Side-chain swaps in a nanobody against a bacterial acylphosphatase

An aspartate at the end of a strand, just ahead of a helix, is the most distinctive residue of this site on a Betaproteobacteria acylphosphatase. Nearby, two helices present leucines, a proline, an arginine and a glutamine.

Target sequence: MSEAVRVLITGRVQGVGFRDAALRQACRLGVVGWVRNLVSGQVEAHIQGDNPLVMQMVDWCRQGPPGARVDELVTRPVEIESLSGFSRLPTA

Starting nanobody: EVQLVESGGGLVQAGGSLRLFCAASGFTVSSYHMAWLRQAPGKRREWVALILSDGYTGYADSVKDRFTISRDNAKNTVSLQMNSLKPEDTAIYFCARYDGPRIGLWGQGTQVTVSS

Every structure and outcome here was computed, by predicting the complex and assessing its interface, and none was measured. Numbering is sequential along each chain, without an antibody scheme.

At the start, the binder's His33 in CDR1 hydrogen-bonded to the backbone of target Arg28 and Leu29, and framework Trp47 rested on target Pro52. CDR2 lay against both helices, while CDR3 reached target Ser2, Gly30, Asp50 and Leu53. Each variant carried one binder swap and was compared with the best design so far.

With Asp54Val, the modelled interface deteriorated. The CDR2 aspartate had formed a salt bridge with target Arg28, and the variant could not be placed confidently. Valine probably removed the charge pairing while being too short to offer useful packing instead.

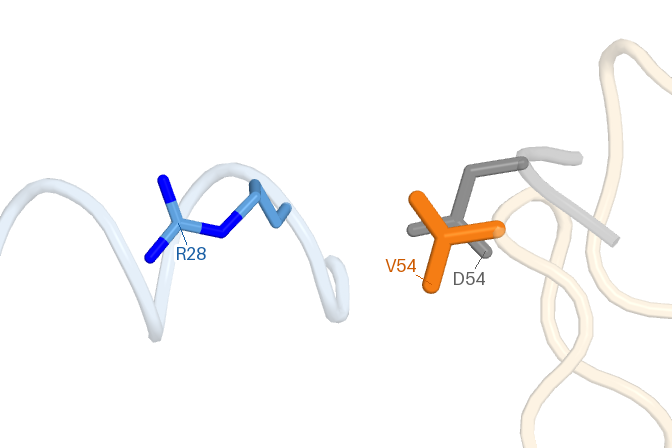
Asp54Val beside target Arg28, with the old side chain gray, the new one orange and target residues blue. Here and below, any dashes link polar atoms that lie close in one sampled model; the description keeps to bonds found in a majority of the models.

Tyr98Arg also made the modelled interface deteriorate. The CDR3 tyrosine had hydrogen-bonded to target Asp50 and packed against it and Leu53. Arginine might seem a natural partner for aspartate, but no reliable pose emerged, perhaps because a flexible, charged chain replaced the flat ring poorly.

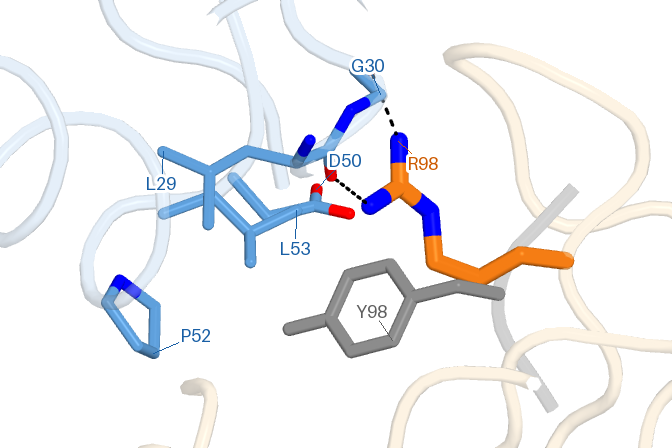
Tyr98Arg with target Asp50, Pro52 and Leu53.

After Leu50Met, the modelled interface deteriorated. The CDR2 leucine had touched target Leu53. Methionine is also hydrophobic, though longer and more flexible, and with the pose uncertain, the cause remained unclear.

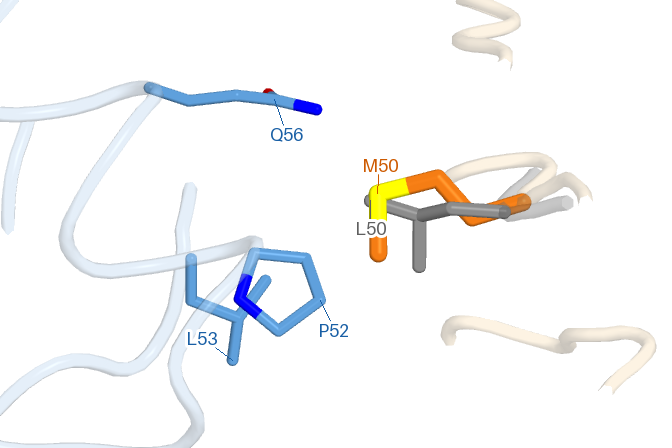
Leu50Met near target Pro52, Leu53 and Gln56.

Tyr56Asn improved the modelled interface and was kept. The CDR2 tyrosine had hydrogen-bonded to and packed against target Gln56, whereas asparagine made no lasting contact. Elsewhere, binder His33 gained packing on target Leu29, and binder Leu50 on target Pro52 and Gln56. The Asp54 salt bridge disappeared, as did binder Arg102's packing on target Ser2. Removing the ring may have let the surfaces settle together differently.

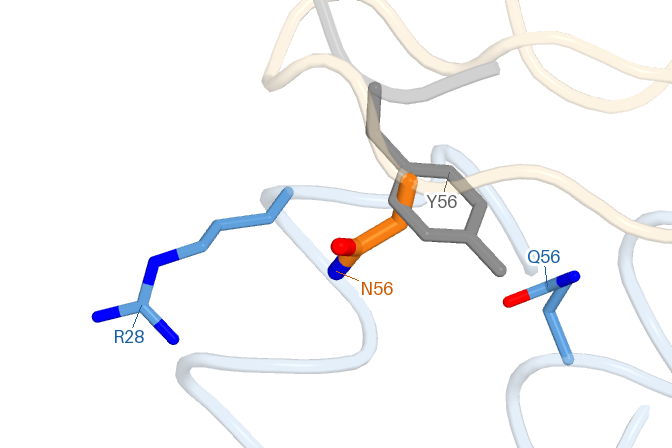
Tyr56Asn near target Arg28 and Gln56.

Gly58Ser left the modelled interface essentially unchanged and was not adopted. Both glycine and serine only grazed target Gln56 from this CDR2 position, and binder Leu50 stopped packing on that glutamine.

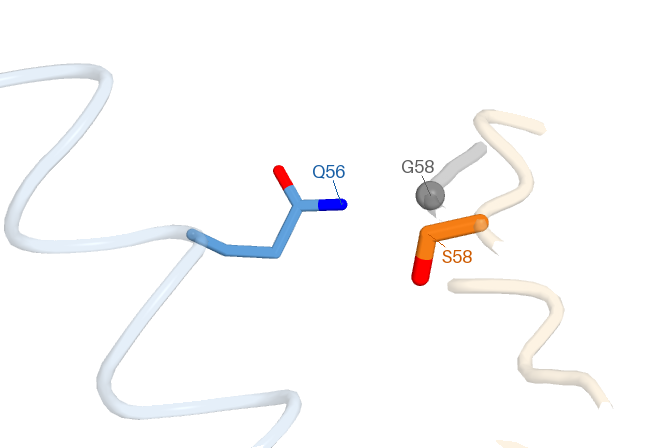
Gly58Ser beside target Gln56.

The modelled interface deteriorated sharply with His33Tyr. Histidine had hydrogen-bonded to the backbone of target Arg28 and Leu29 while packing on the leucine, and tyrosine gave no trustworthy pose. Backbone groups near a helix end demand precise geometry, which a larger ring probably could not meet.

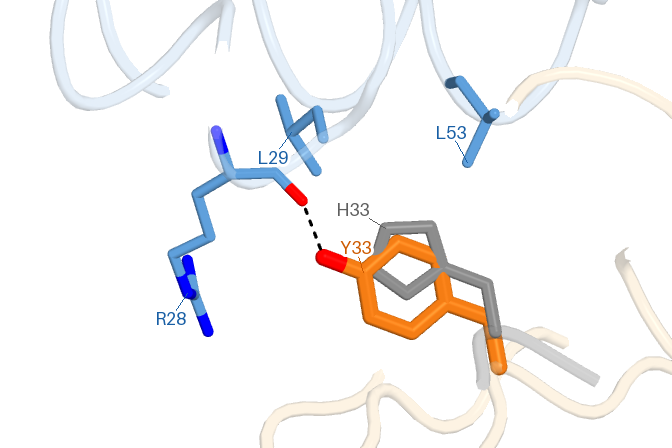
His33Tyr with target Arg28, Leu29 and Leu53.

Pro101Phe caused the modelled interface to deteriorate. The CDR3 proline had made a main-chain hydrogen bond with target Asp50, and the variant's placement was uncertain. Phenylalanine adds bulk and gives up proline's rigidity, either of which could have disturbed the loop.

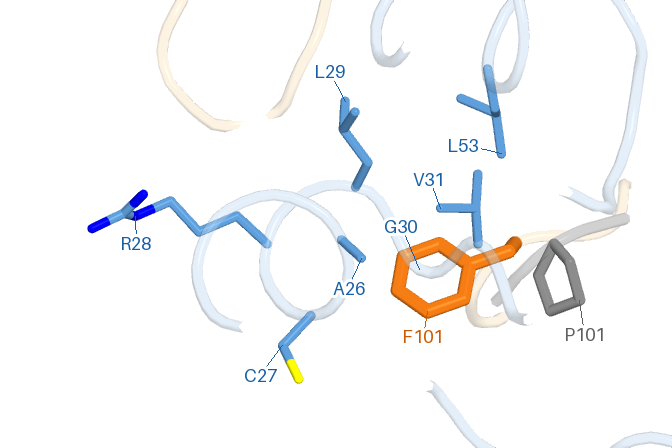
Pro101Phe laid onto the earlier design's pose, near target Leu29, Gly30 and Val31.

With Tyr98Ser, the modelled interface deteriorated. In this background the ring had packed on target Asp50 and Leu53, while serine held no consistent contact. Binder Ile103 picked up a backbone hydrogen bond to target Asp50 and packing on it and Pro52, apparently too little to replace the ring.

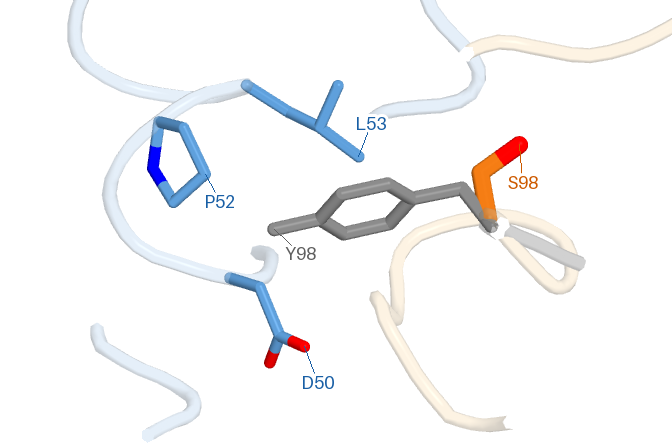
Tyr98Ser with target Asp50, Pro52 and Leu53.

The modelled interface improved with Gly58Val, which joined Tyr56Asn in the best design so far. Valine packed against target Gln56, which glycine had only brushed, although binder Leu50 lost its packing on target Leu53 and Gln56. Glutamine has a nonpolar stem, and a compact hydrophobic group plausibly suited it.

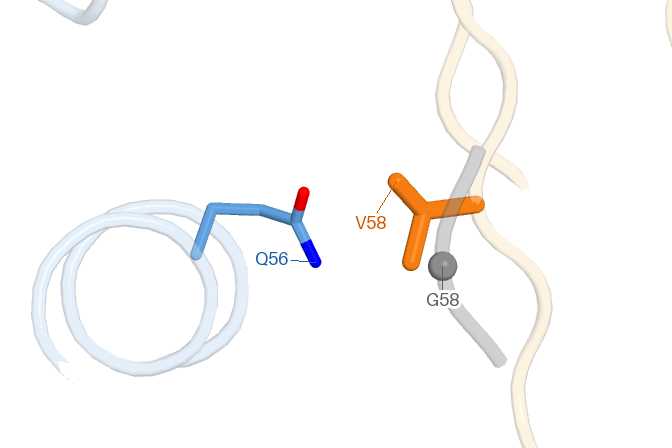
Gly58Val beside target Gln56.

His33Trp made the modelled interface deteriorate severely. No dependable pose replaced histidine's backbone hydrogen bonding to target Arg28 and Leu29 or its packing on the leucine. Tryptophan can donate a hydrogen bond too, so, as with tyrosine, size and geometry were the likely problem.

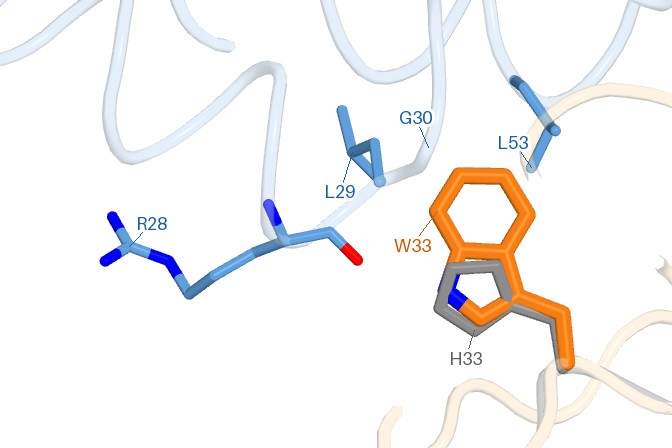
His33Trp laid onto the earlier design's pose, near target Arg28, Leu29, Gly30 and Leu53.

Under Val58Leu, the modelled interface deteriorated. Leucine still packed on target Gln56, but binder His33 lost its packing on target Leu29. The longer side chain may have nudged the binder out of its fit.

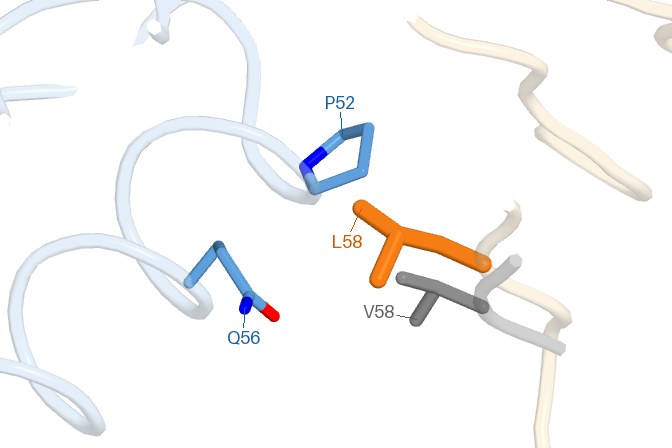
Val58Leu near target Pro52 and Gln56.

Pro101Ala led the modelled interface to deteriorate. Here proline had packed on target Gly30 besides making its main-chain bond to Asp50. Alanine formed main-chain bonds with both but lost the packing. Since both smaller and larger replacements fared worse, proline's shape and stiffness probably mattered.

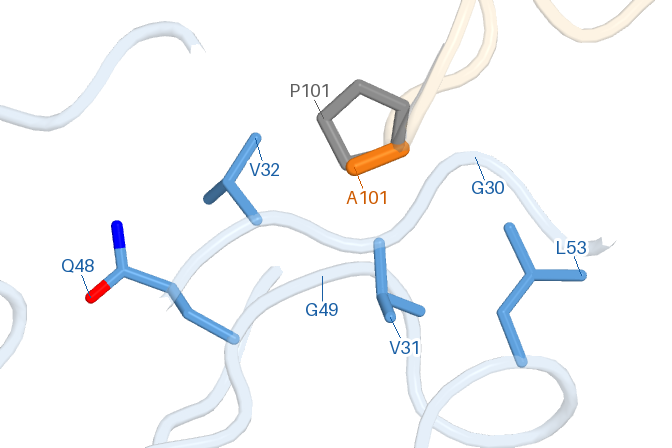
Pro101Ala with target Gly30, Val31, Gln48 and Gly49.

Arg102Ser improved the modelled interface and was carried forward. At this CDR3 position, arginine and serine alike only skimmed target Ser2 and Asp50, so the contacts did not explain the gain.

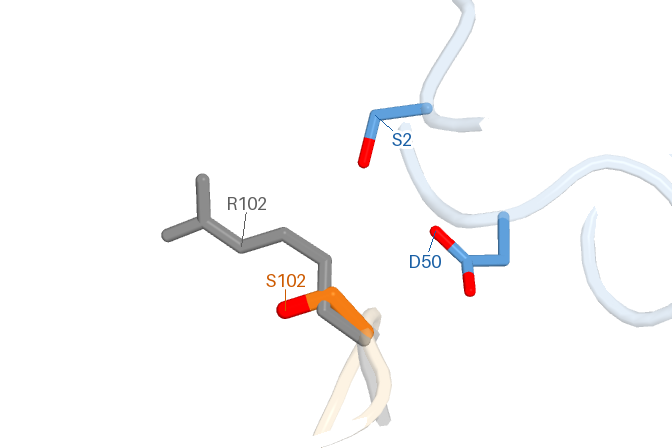
Arg102Ser near target Ser2 and Asp50.

The modelled interface deteriorated with Tyr98Phe. Phenylalanine preserved the packing on target Asp50 and Leu53 but lacked the hydroxyl that had hydrogen-bonded to the aspartate. New contacts did not compensate: binder His33 packed on target Leu53, binder Ser102 hydrogen-bonded to target Ser2, and binder Ile103 made a backbone hydrogen bond to target Asp50. Together with the arginine and serine variants, this suggested that both ring and hydroxyl counted.

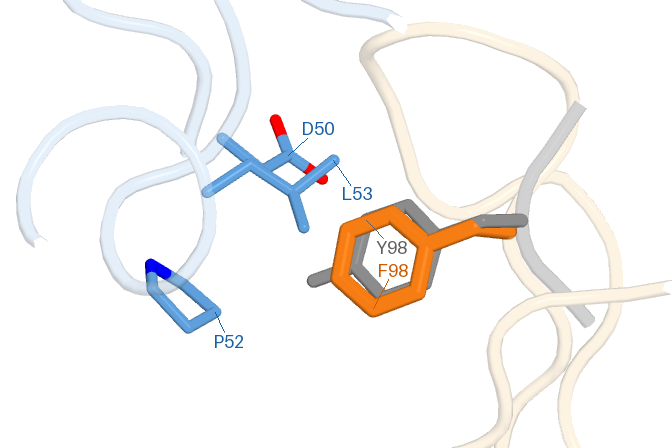
Tyr98Phe with target Asp50, Pro52 and Leu53.

With Leu52Asp, the modelled interface deteriorated greatly. The CDR2 leucine had packed on target Leu29, whereas aspartate hydrogen-bonded to target Gln56. Binder His33 gained packing on target Leu53, binder Trp47 on target Asn51, and the salt bridge from binder Asp54 to target Arg28 returned. Trading hydrophobic cover for a charge beside Leu29 probably cost much more than these supplied.

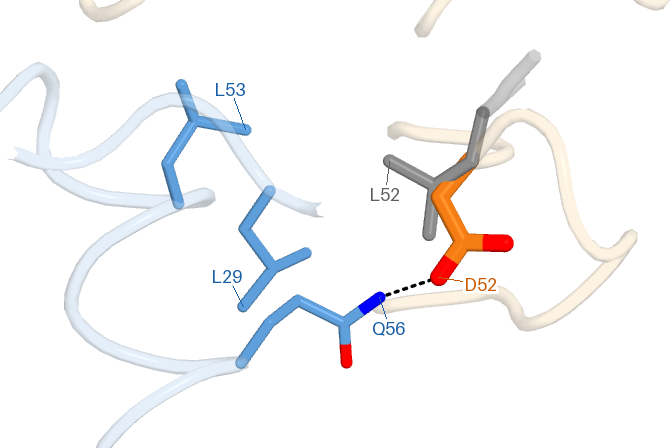
Leu52Asp among target Leu29, Leu53 and Gln56.

Val58Ser made the modelled interface deteriorate. Serine hydrogen-bonded to target Gln56 in place of valine's packing. With glycine and leucine also inferior to valine, the position appeared to reward a nonpolar group of just that size.

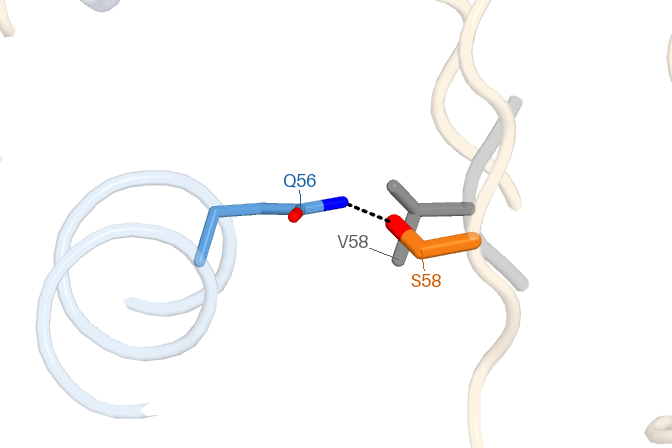
Val58Ser beside target Gln56.

Asp54Trp improved the modelled interface and was retained. Aspartate had no persistent contact in this background, while tryptophan packed on target Arg28 and Leu29. A broad ring can lie along an arginine and cover a leucine too, a reach that valine probably lacked earlier.

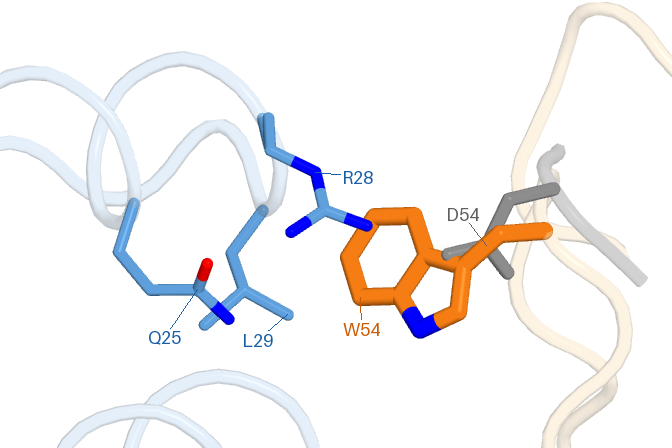
Asp54Trp with target Gln25, Arg28 and Leu29.

Following Trp54Thr, the modelled interface deteriorated. Threonine lost the packing on target Arg28 and Leu29 and found no stable substitute, again suggesting that short, branched side chains could not span the gap.

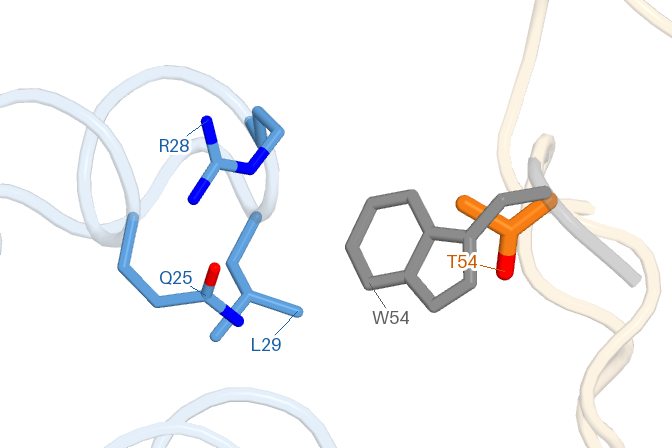
Trp54Thr with target Gln25, Arg28 and Leu29.

The best design overall was Tyr56Asn + Gly58Val + Arg102Ser + Asp54Trp. Its modelled interface was confidently predicted and had improved greatly over the start.

Final nanobody: EVQLVESGGGLVQAGGSLRLFCAASGFTVSSYHMAWLRQAPGKRREWVALILSWGNTVYADSVKDRFTISRDNAKNTVSLQMNSLKPEDTAIYFCARYDGPSIGLWGQGTQVTVSS

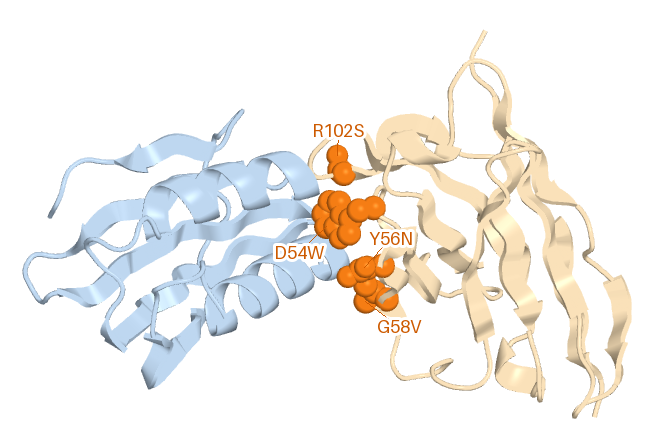
The final complex, with the target pale blue, the binder pale orange and side chains differing from the start as orange spheres.

The predictions favored enclosing target Arg28 and Leu29 with three binder residues: histidine at 33 for the backbone hydrogen bonds, leucine at 52 for hydrophobic cover, and a broad aromatic, tryptophan, at 54. Around target Asp50, they favored tyrosine at binder position 98, supplying both ring and hydroxyl, and proline at 101 against target Gly30. Target Gln56 was best met by a compact valine at binder position 58. Binder Trp47 packed on target Pro52 and hydrogen-bonded to Asn51, though it was never varied. At binder positions 56 and 102, smaller polar residues were preferred despite making little contact.

The swaps to avoid, by these predictions, were above all larger rings at binder position 33 and a negative charge at 52. Replacing Tyr98 or Pro101, placing methionine at 50, using valine or threonine at 54, and exchanging Val58 for leucine or serine were also disfavored. Extra hydrogen bonds repeatedly failed to make up for lost, well-fitted packing.